Biochemist: A proline in one of the target's helices sits among the aromatic rings of our starting antibody Fv. The target is a glutaredoxin domain-containing protein from Glutamicibacter.

Target sequence: MNVTVFTTTSCQKCRITKRKLDDAKIPYATIDASTKENEPLAAAIRARAEELNTPAEMPYVTVYDEHNVLIADWFSFRPDLINEHILEAN

Starting Fv: VH: QVQLQESGPGLVKPSQTLSLTCTVSGGSISSSDYYWSWIRQPPGKGLEWIGVIYDEGYTYYSPSLKSRVSISWDTSKNQFSLKLSSVTPADTAVYYCARSDKYDSPFAFDYWGQGTMVTVSS VL: QSALTQPPSVSGTPGQSVTISCAGANNDIGIYNAVSWYQQLPGTAPKLMIYKASTRPSGIPDRFSGSKSGNTASLTISGLQAEDEADYYCASLTLSVPVVFGTGTKLTVL

HC and LC mark the antibody's heavy and light chains, and unprefixed residues are the target's. Numbering is sequential along each chain. Where does the Fv sit?

Structural biologist: Every structure and outcome here is computed, with nothing measured at the bench. HC Tyr54, HC Tyr60, HC Phe107 and LC Pro98 surround that proline, Pro40. HC Asp55 forms a salt bridge with Lys36, and LC Lys68 another with Glu51.

Biochemist: What does HC Y58F + LC Y32N do?

Structural biologist: Predicted binding is stronger. In CDR-H2, HC Phe58 rests against Lys36 and Glu37 as the tyrosine did, so the hydroxyl seems dispensable. In CDR-L1, LC Asn32 trades a glancing contact with Glu51 for packing on Ala47, and the LC Ile29 backbone gains a hydrogen bond to Arg48. Either edit could be responsible, and both enter the parent sequence.

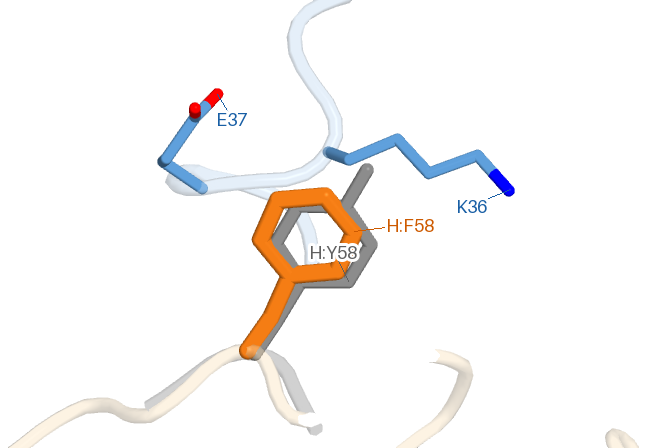
HC Y58F beside Lys36 and Glu37, with the old side chain gray, the new one orange and target residues blue. In every panel, a dashed line is a polar contact in that particular model; the text goes by what most predictions agree on, which may be fewer bonds.

Biochemist: And LC D28V + LC P98Q on that parent?

Structural biologist: That design is far less likely to bind, by the model. LC Gln98, in CDR-L3, gives up the proline's contact with Pro40, and LC Val28 loses a faint touch on Tyr64 and Leu70. Heavy-chain hydrogen bonds to Lys36 and Glu39 also disappear, suggesting a disturbed fit around Pro40.

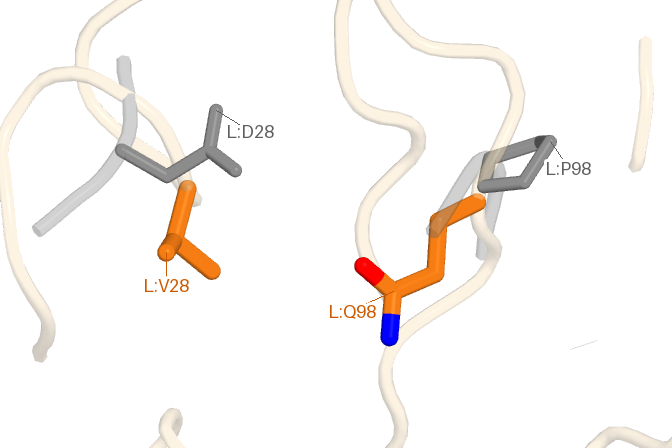
LC D28V + LC P98Q, with the old binder laid onto the new pose.

Biochemist: What about tyrosines in CDR-L1, LC N27Y + LC I29Y?

Structural biologist: Predicted binding is much weaker. LC Tyr27 stays peripheral, like the asparagine. LC Tyr29 reaches Leu70 but loses the isoleucine's packing and backbone hydrogen bond with Arg48. LC Asn32 leaves Ala47 too, so the rings may displace the loop.

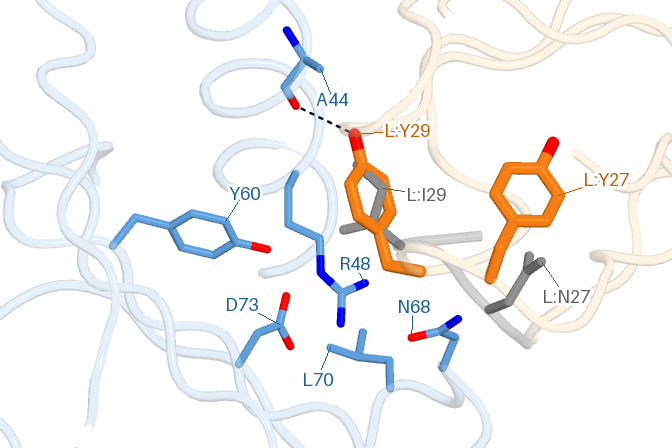
LC N27Y + LC I29Y with Ala44, Arg48, Tyr60, Asn68, Leu70 and Asp73.

Biochemist: How does LC I29M + LC A34V fare?

Structural biologist: It is less likely to bind, by the model. LC Val34 sits more fully against Ala47 than alanine did, but LC Met29 loses Arg48 and finds no lasting partner. A flexible side chain may anchor the loop less well. The parent sequence stays.

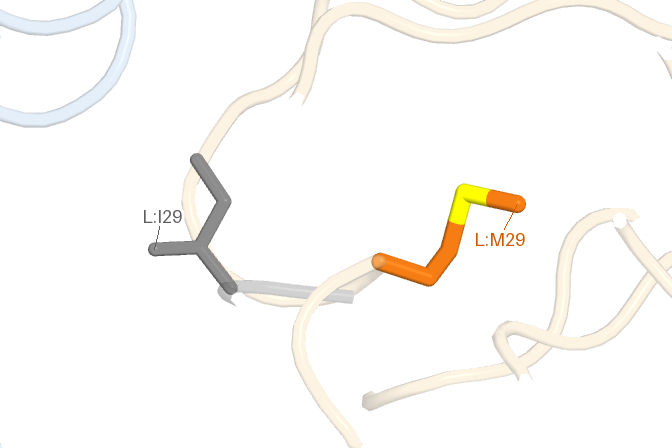
LC I29M, with the old binder superimposed on the new pose.

Biochemist: What happens with LC N33L + LC L95F?

Structural biologist: The model makes this one more likely to bind. LC Asn33 lay against Glu50, whereas the leucine lies along Ala44, Ala47, Arg48 and Glu51. In CDR-L3, LC Leu95 met Leu41 and Tyr60; the phenylalanine keeps Tyr60 and reaches Ala44, Ile45 and Arg48. Both plausibly suit a surface of nonpolar side chains and the carbon stems of charged ones.

LC Ile29 also moves to Leu70, forming a backbone-to-backbone hydrogen bond, and LC Asp28 settles on Val69, although HC Lys102 loses its salt bridge with Glu39. The edits share the credit and join the parent sequence.

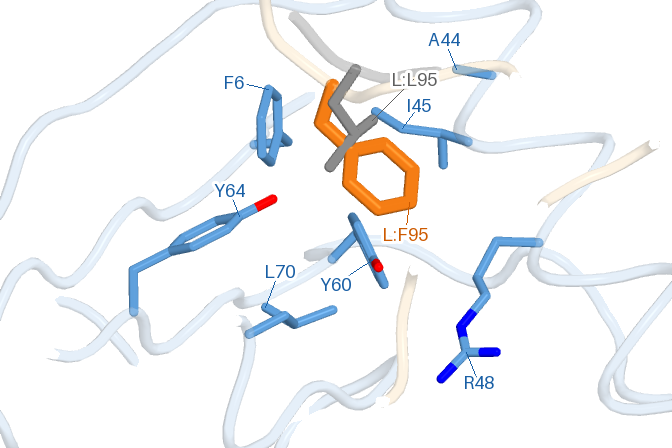
LC L95F among Phe6, Ala44, Ile45, Arg48, Tyr60, Tyr64 and Leu70.

Biochemist: And LC N32I + LC A34L?

Structural biologist: Predicted binding is weaker. LC Ile32 only grazes Glu51, as the asparagine does in this parent. LC Leu34 gains packing on Ala47, but LC Leu33 leaves Ala44 and the backbone bond to Leu70 breaks. Those losses seem to outweigh even the restored salt bridge from HC Lys102 to Glu39.

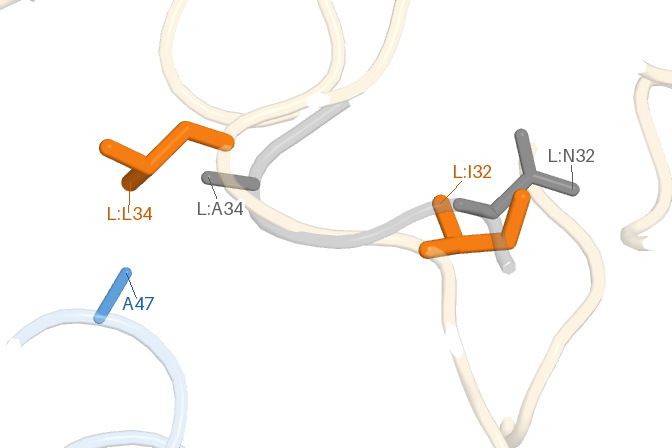
LC N32I + LC A34L near Ala47.

Biochemist: What comes of LC I31R + LC N32I?

Structural biologist: Binding is much less likely, by the model. LC Arg31 lies against Leu70, where the isoleucine had no stable contact, and LC position 32 remains marginal. LC Ile29 loses its hold on Leu70 and Ala72, so the new contact may come at a neighbor's expense.

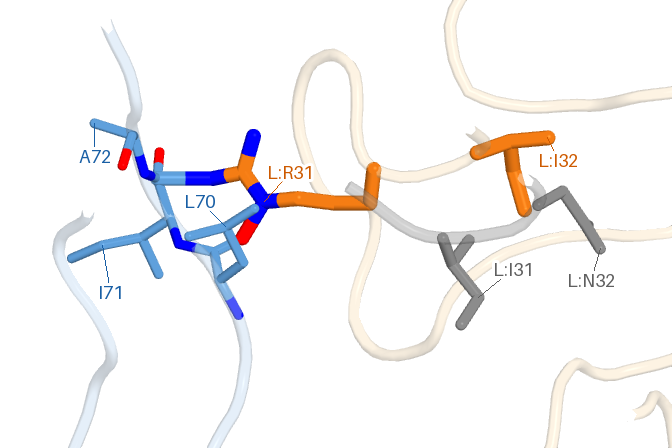
LC I31R + LC N32I with Leu70, Ile71 and Ala72.

Biochemist: This step pairs CDR-H3 with CDR-L1: HC S105Y + LC A34L. The result?

Structural biologist: Weaker predicted binding. HC Tyr105 reaches Ala47, which the serine did not, and LC Leu34 meets Glu50 and Glu51. Meanwhile LC Leu33 comes off Ala44 and Ala47, and LC Ile29 loses its bond to Leu70. The added bulk probably unseats CDR-L1.

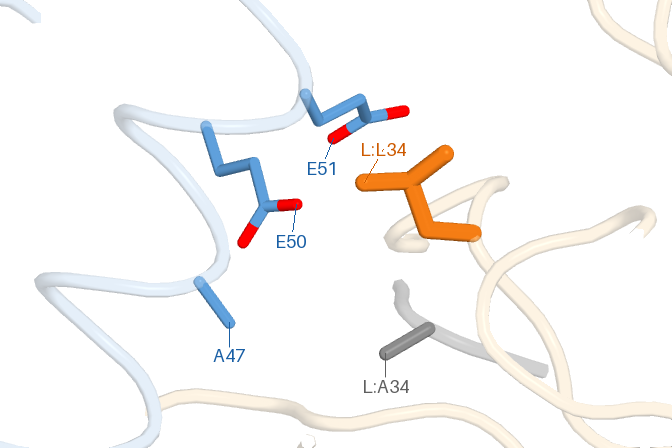
LC A34L beside Ala47, Glu50 and Glu51.

Biochemist: How about HC K102T + LC I31R?

Structural biologist: Predicted binding is about the same. HC Lys102 only brushed Glu39 and Arg46, and the threonine makes a backbone hydrogen bond to Arg46. LC Arg31 has no settled contact this time, while LC Asp28 gains a hydrogen bond to the Leu70 backbone. The arginine is apparently tolerable in this pairing, but neither edit is kept.

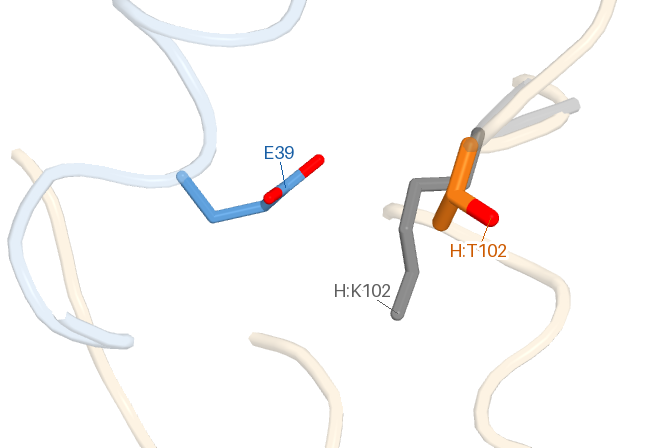
HC K102T near Glu39.

Biochemist: And the polar swaps LC N27S + LC T94N?

Structural biologist: They leave the Fv less likely to bind, by the model. LC Ser27 loses slight contacts with Val69 and Leu70, and LC Asn94 skims Tyr64 instead of Ala44. LC Leu33 also slips off Ala44, but these small changes don't clearly explain the result.

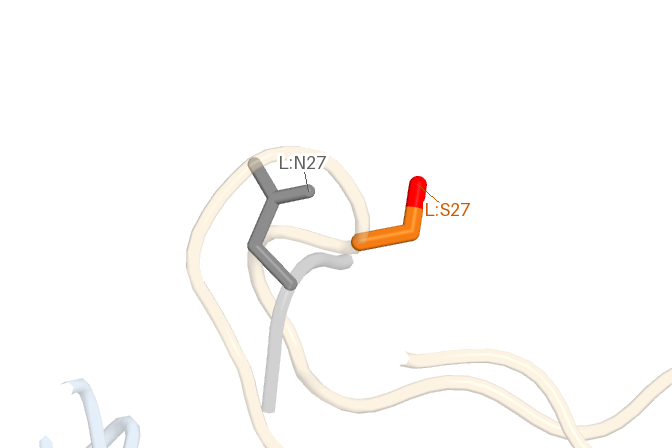
Close-up of LC N27S.

Biochemist: In CDR-H2, what does HC Y54F + HC D55Y give?

Structural biologist: Far weaker predicted binding. HC Phe54 still rests on Glu39 and Pro40 but lacks the tyrosine's hydrogen bond to the Lys36 backbone. HC Tyr55 cannot replace the aspartate's salt bridge to that lysine. The Fv shifts and light-chain contacts around Leu70 go, suggesting that polar bonds to Lys36 help position the whole antibody.

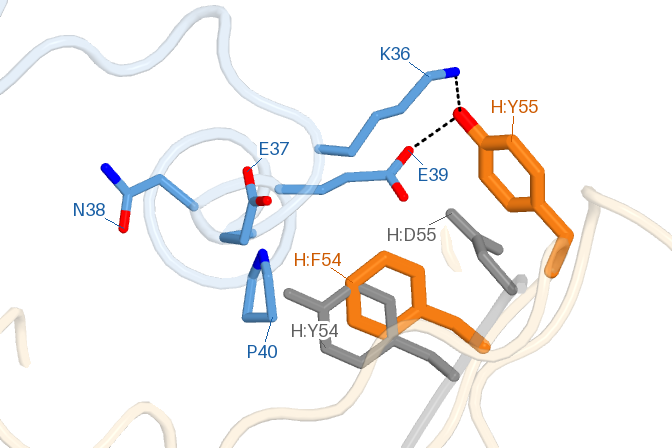
HC Y54F + HC D55Y with the target stretch from Lys36 to Pro40.

Biochemist: What about HC K102R + LC L33N?

Structural biologist: By the model, it is much less likely to bind. HC Arg102 forms a salt bridge with Glu39 but approaches the positive Lys36. LC Asn33 hydrogen-bonds to Glu50, abandoning the leucine's broad contact with the helix, and the Leu70 backbone bond is lost. New polar bonds seem a poor exchange for that packing, though either edit may contribute.

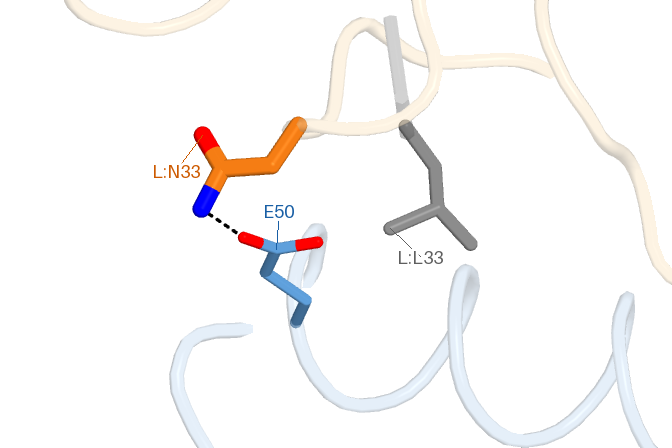
LC L33N beside Glu50, with the old binder laid onto the new pose.

Biochemist: And LC I29T + LC F95P?

Structural biologist: Predicted binding becomes much weaker. LC Thr29 keeps Ile71 but loses Leu70 and Ala72. LC Pro95 keeps Tyr60 but no longer reaches Ala44, Ile45 or Arg48. Both offer less nonpolar surface, and proline may also constrain CDR-L3.

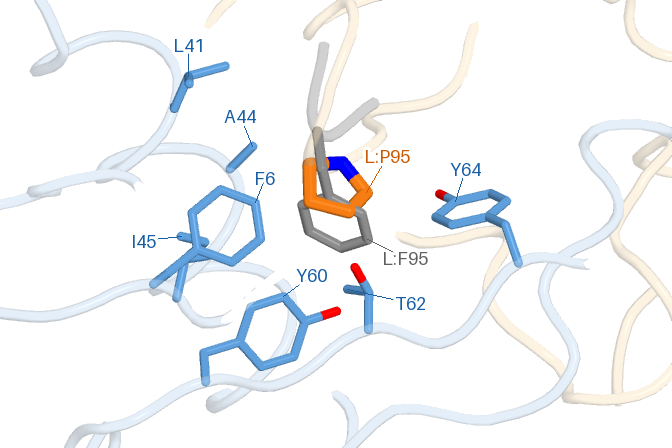
LC F95P among Phe6, Leu41, Ala44, Ile45, Tyr60, Thr62 and Tyr64.

Biochemist: How does HC Y60K + LC F95I compare with the parent sequence?

Structural biologist: It is far less likely to bind, by the model. HC Tyr60 covered Pro40 and Leu41, while the lysine only skims Glu37 and Pro40. LC Ile95 moves to Phe6 and Leu41, the pose changes, and LC Ile29 leaves Leu70. Broad rings may fit these surfaces better, but their separate effects are unresolved.

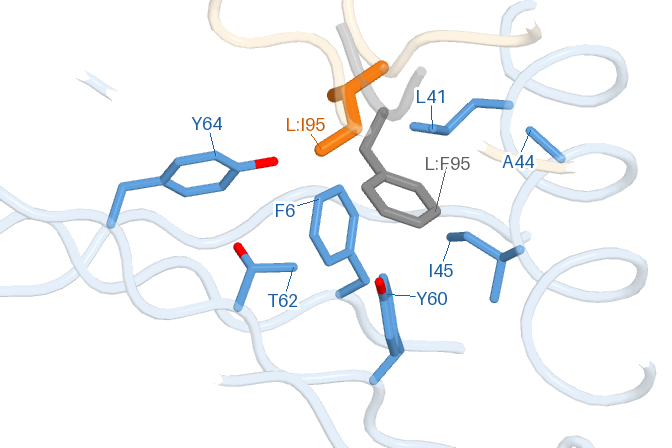
LC F95I with Phe6, Leu41, Ala44, Ile45, Tyr60, Thr62 and Tyr64.

Biochemist: What follows from LC I29V + LC G30M?

Structural biologist: Much weaker predicted binding. Neither new residue holds the target, whereas LC Ile29 spanned Leu70 to Ala72 and LC Gly30 brushed Leu70. LC Leu33 also loses most of its helix packing. Valine is only a carbon smaller, but replacing glycine may additionally restrict the loop's shape.

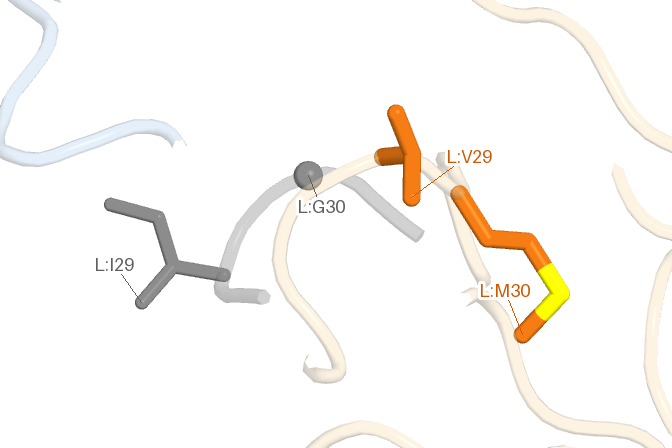
LC I29V + LC G30M, with the old binder overlaid on the new pose.

Biochemist: And LC D28I + LC T94I?

Structural biologist: Predicted binding is far weaker. Where LC Asp28 lay against Val69, the isoleucine takes over the backbone bond to Leu70, and LC Ile29 loses Leu70 and Ile71. The loop appears to slip by a residue. LC Ile94 loses the threonine's faint contact with Ala44.

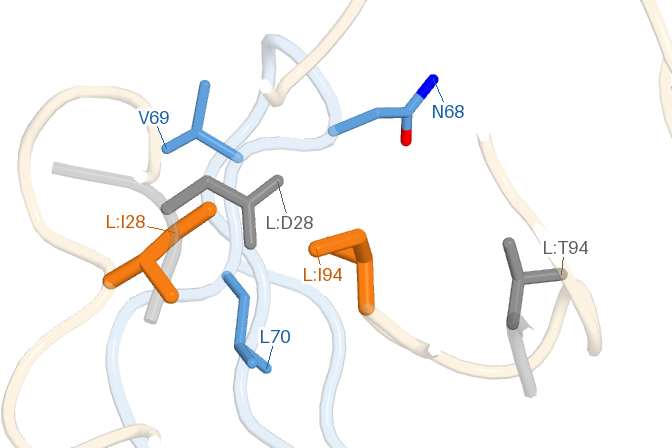
LC D28I + LC T94I near Asn68, Val69 and Leu70.

Biochemist: What does LC K52N + LC P98N do?

Structural biologist: It makes binding far less likely, by the model. In the parent sequence, LC Lys52 of CDR-L2 forms a salt bridge with Glu50, and LC Pro98 rests on Pro40. Asparagine offers neither the charge nor the ring, but the variant cannot be placed reliably, so its contacts are unknown.

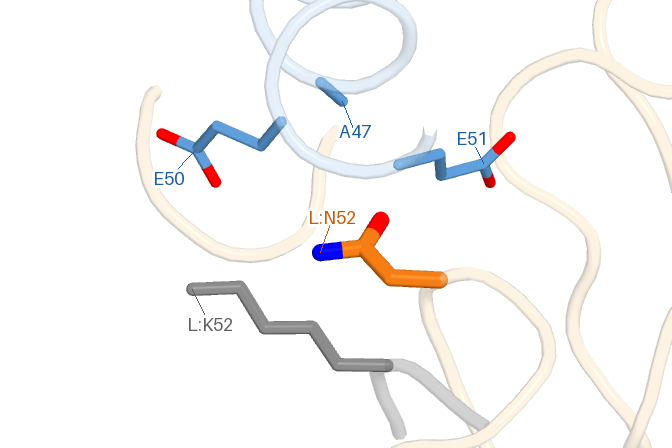
LC K52N with Ala47, Glu50 and Glu51.

Biochemist: Which design comes out best overall?

Structural biologist: The one carrying HC Y58F + LC Y32N + LC N33L + LC L95F. Its predicted binding is far stronger than the starting Fv's, and its interface is confidently modelled.

Final sequence: VH: QVQLQESGPGLVKPSQTLSLTCTVSGGSISSSDYYWSWIRQPPGKGLEWIGVIYDEGFTYYSPSLKSRVSISWDTSKNQFSLKLSSVTPADTAVYYCARSDKYDSPFAFDYWGQGTMVTVSS VL: QSALTQPPSVSGTPGQSVTISCAGANNDIGINLAVSWYQQLPGTAPKLMIYKASTRPSGIPDRFSGSKSGNTASLTISGLQAEDEADYYCASLTFSVPVVFGTGTKLTVL

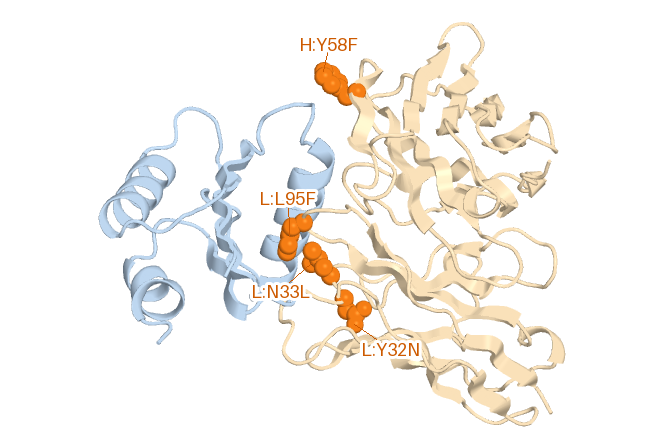
The whole final complex, with the target pale blue, the binder pale orange and side chains that differ from the start as orange spheres.

Biochemist: So what does this target want from a binder?

Structural biologist: The predictions favor nonpolar packing along the helix, with polar anchors at either end, although paired edits make each residue's role an inference. LC Leu33 and LC Phe95 cover the face around Ala44 and Arg48. Rings at HC Tyr35, HC Tyr54, HC Tyr60, HC Phe107 and LC Pro98 enclose Pro40. Lys36 takes a backbone hydrogen bond from HC Tyr54 and salt bridges from HC Asp55 and HC Glu56, while LC Lys52 and LC Lys68 pair with Glu50 and Glu51.

They also favor isoleucine at LC position 29, lying along Leu70 to Ala72 with its backbone bonded to Leu70. They disfavor larger side chains at LC Ala34, removing the rings around Pro40 or the anchoring charges, and CDR-L1 edits that gain a local contact while pulling LC Ile29 or LC Leu33 out of place.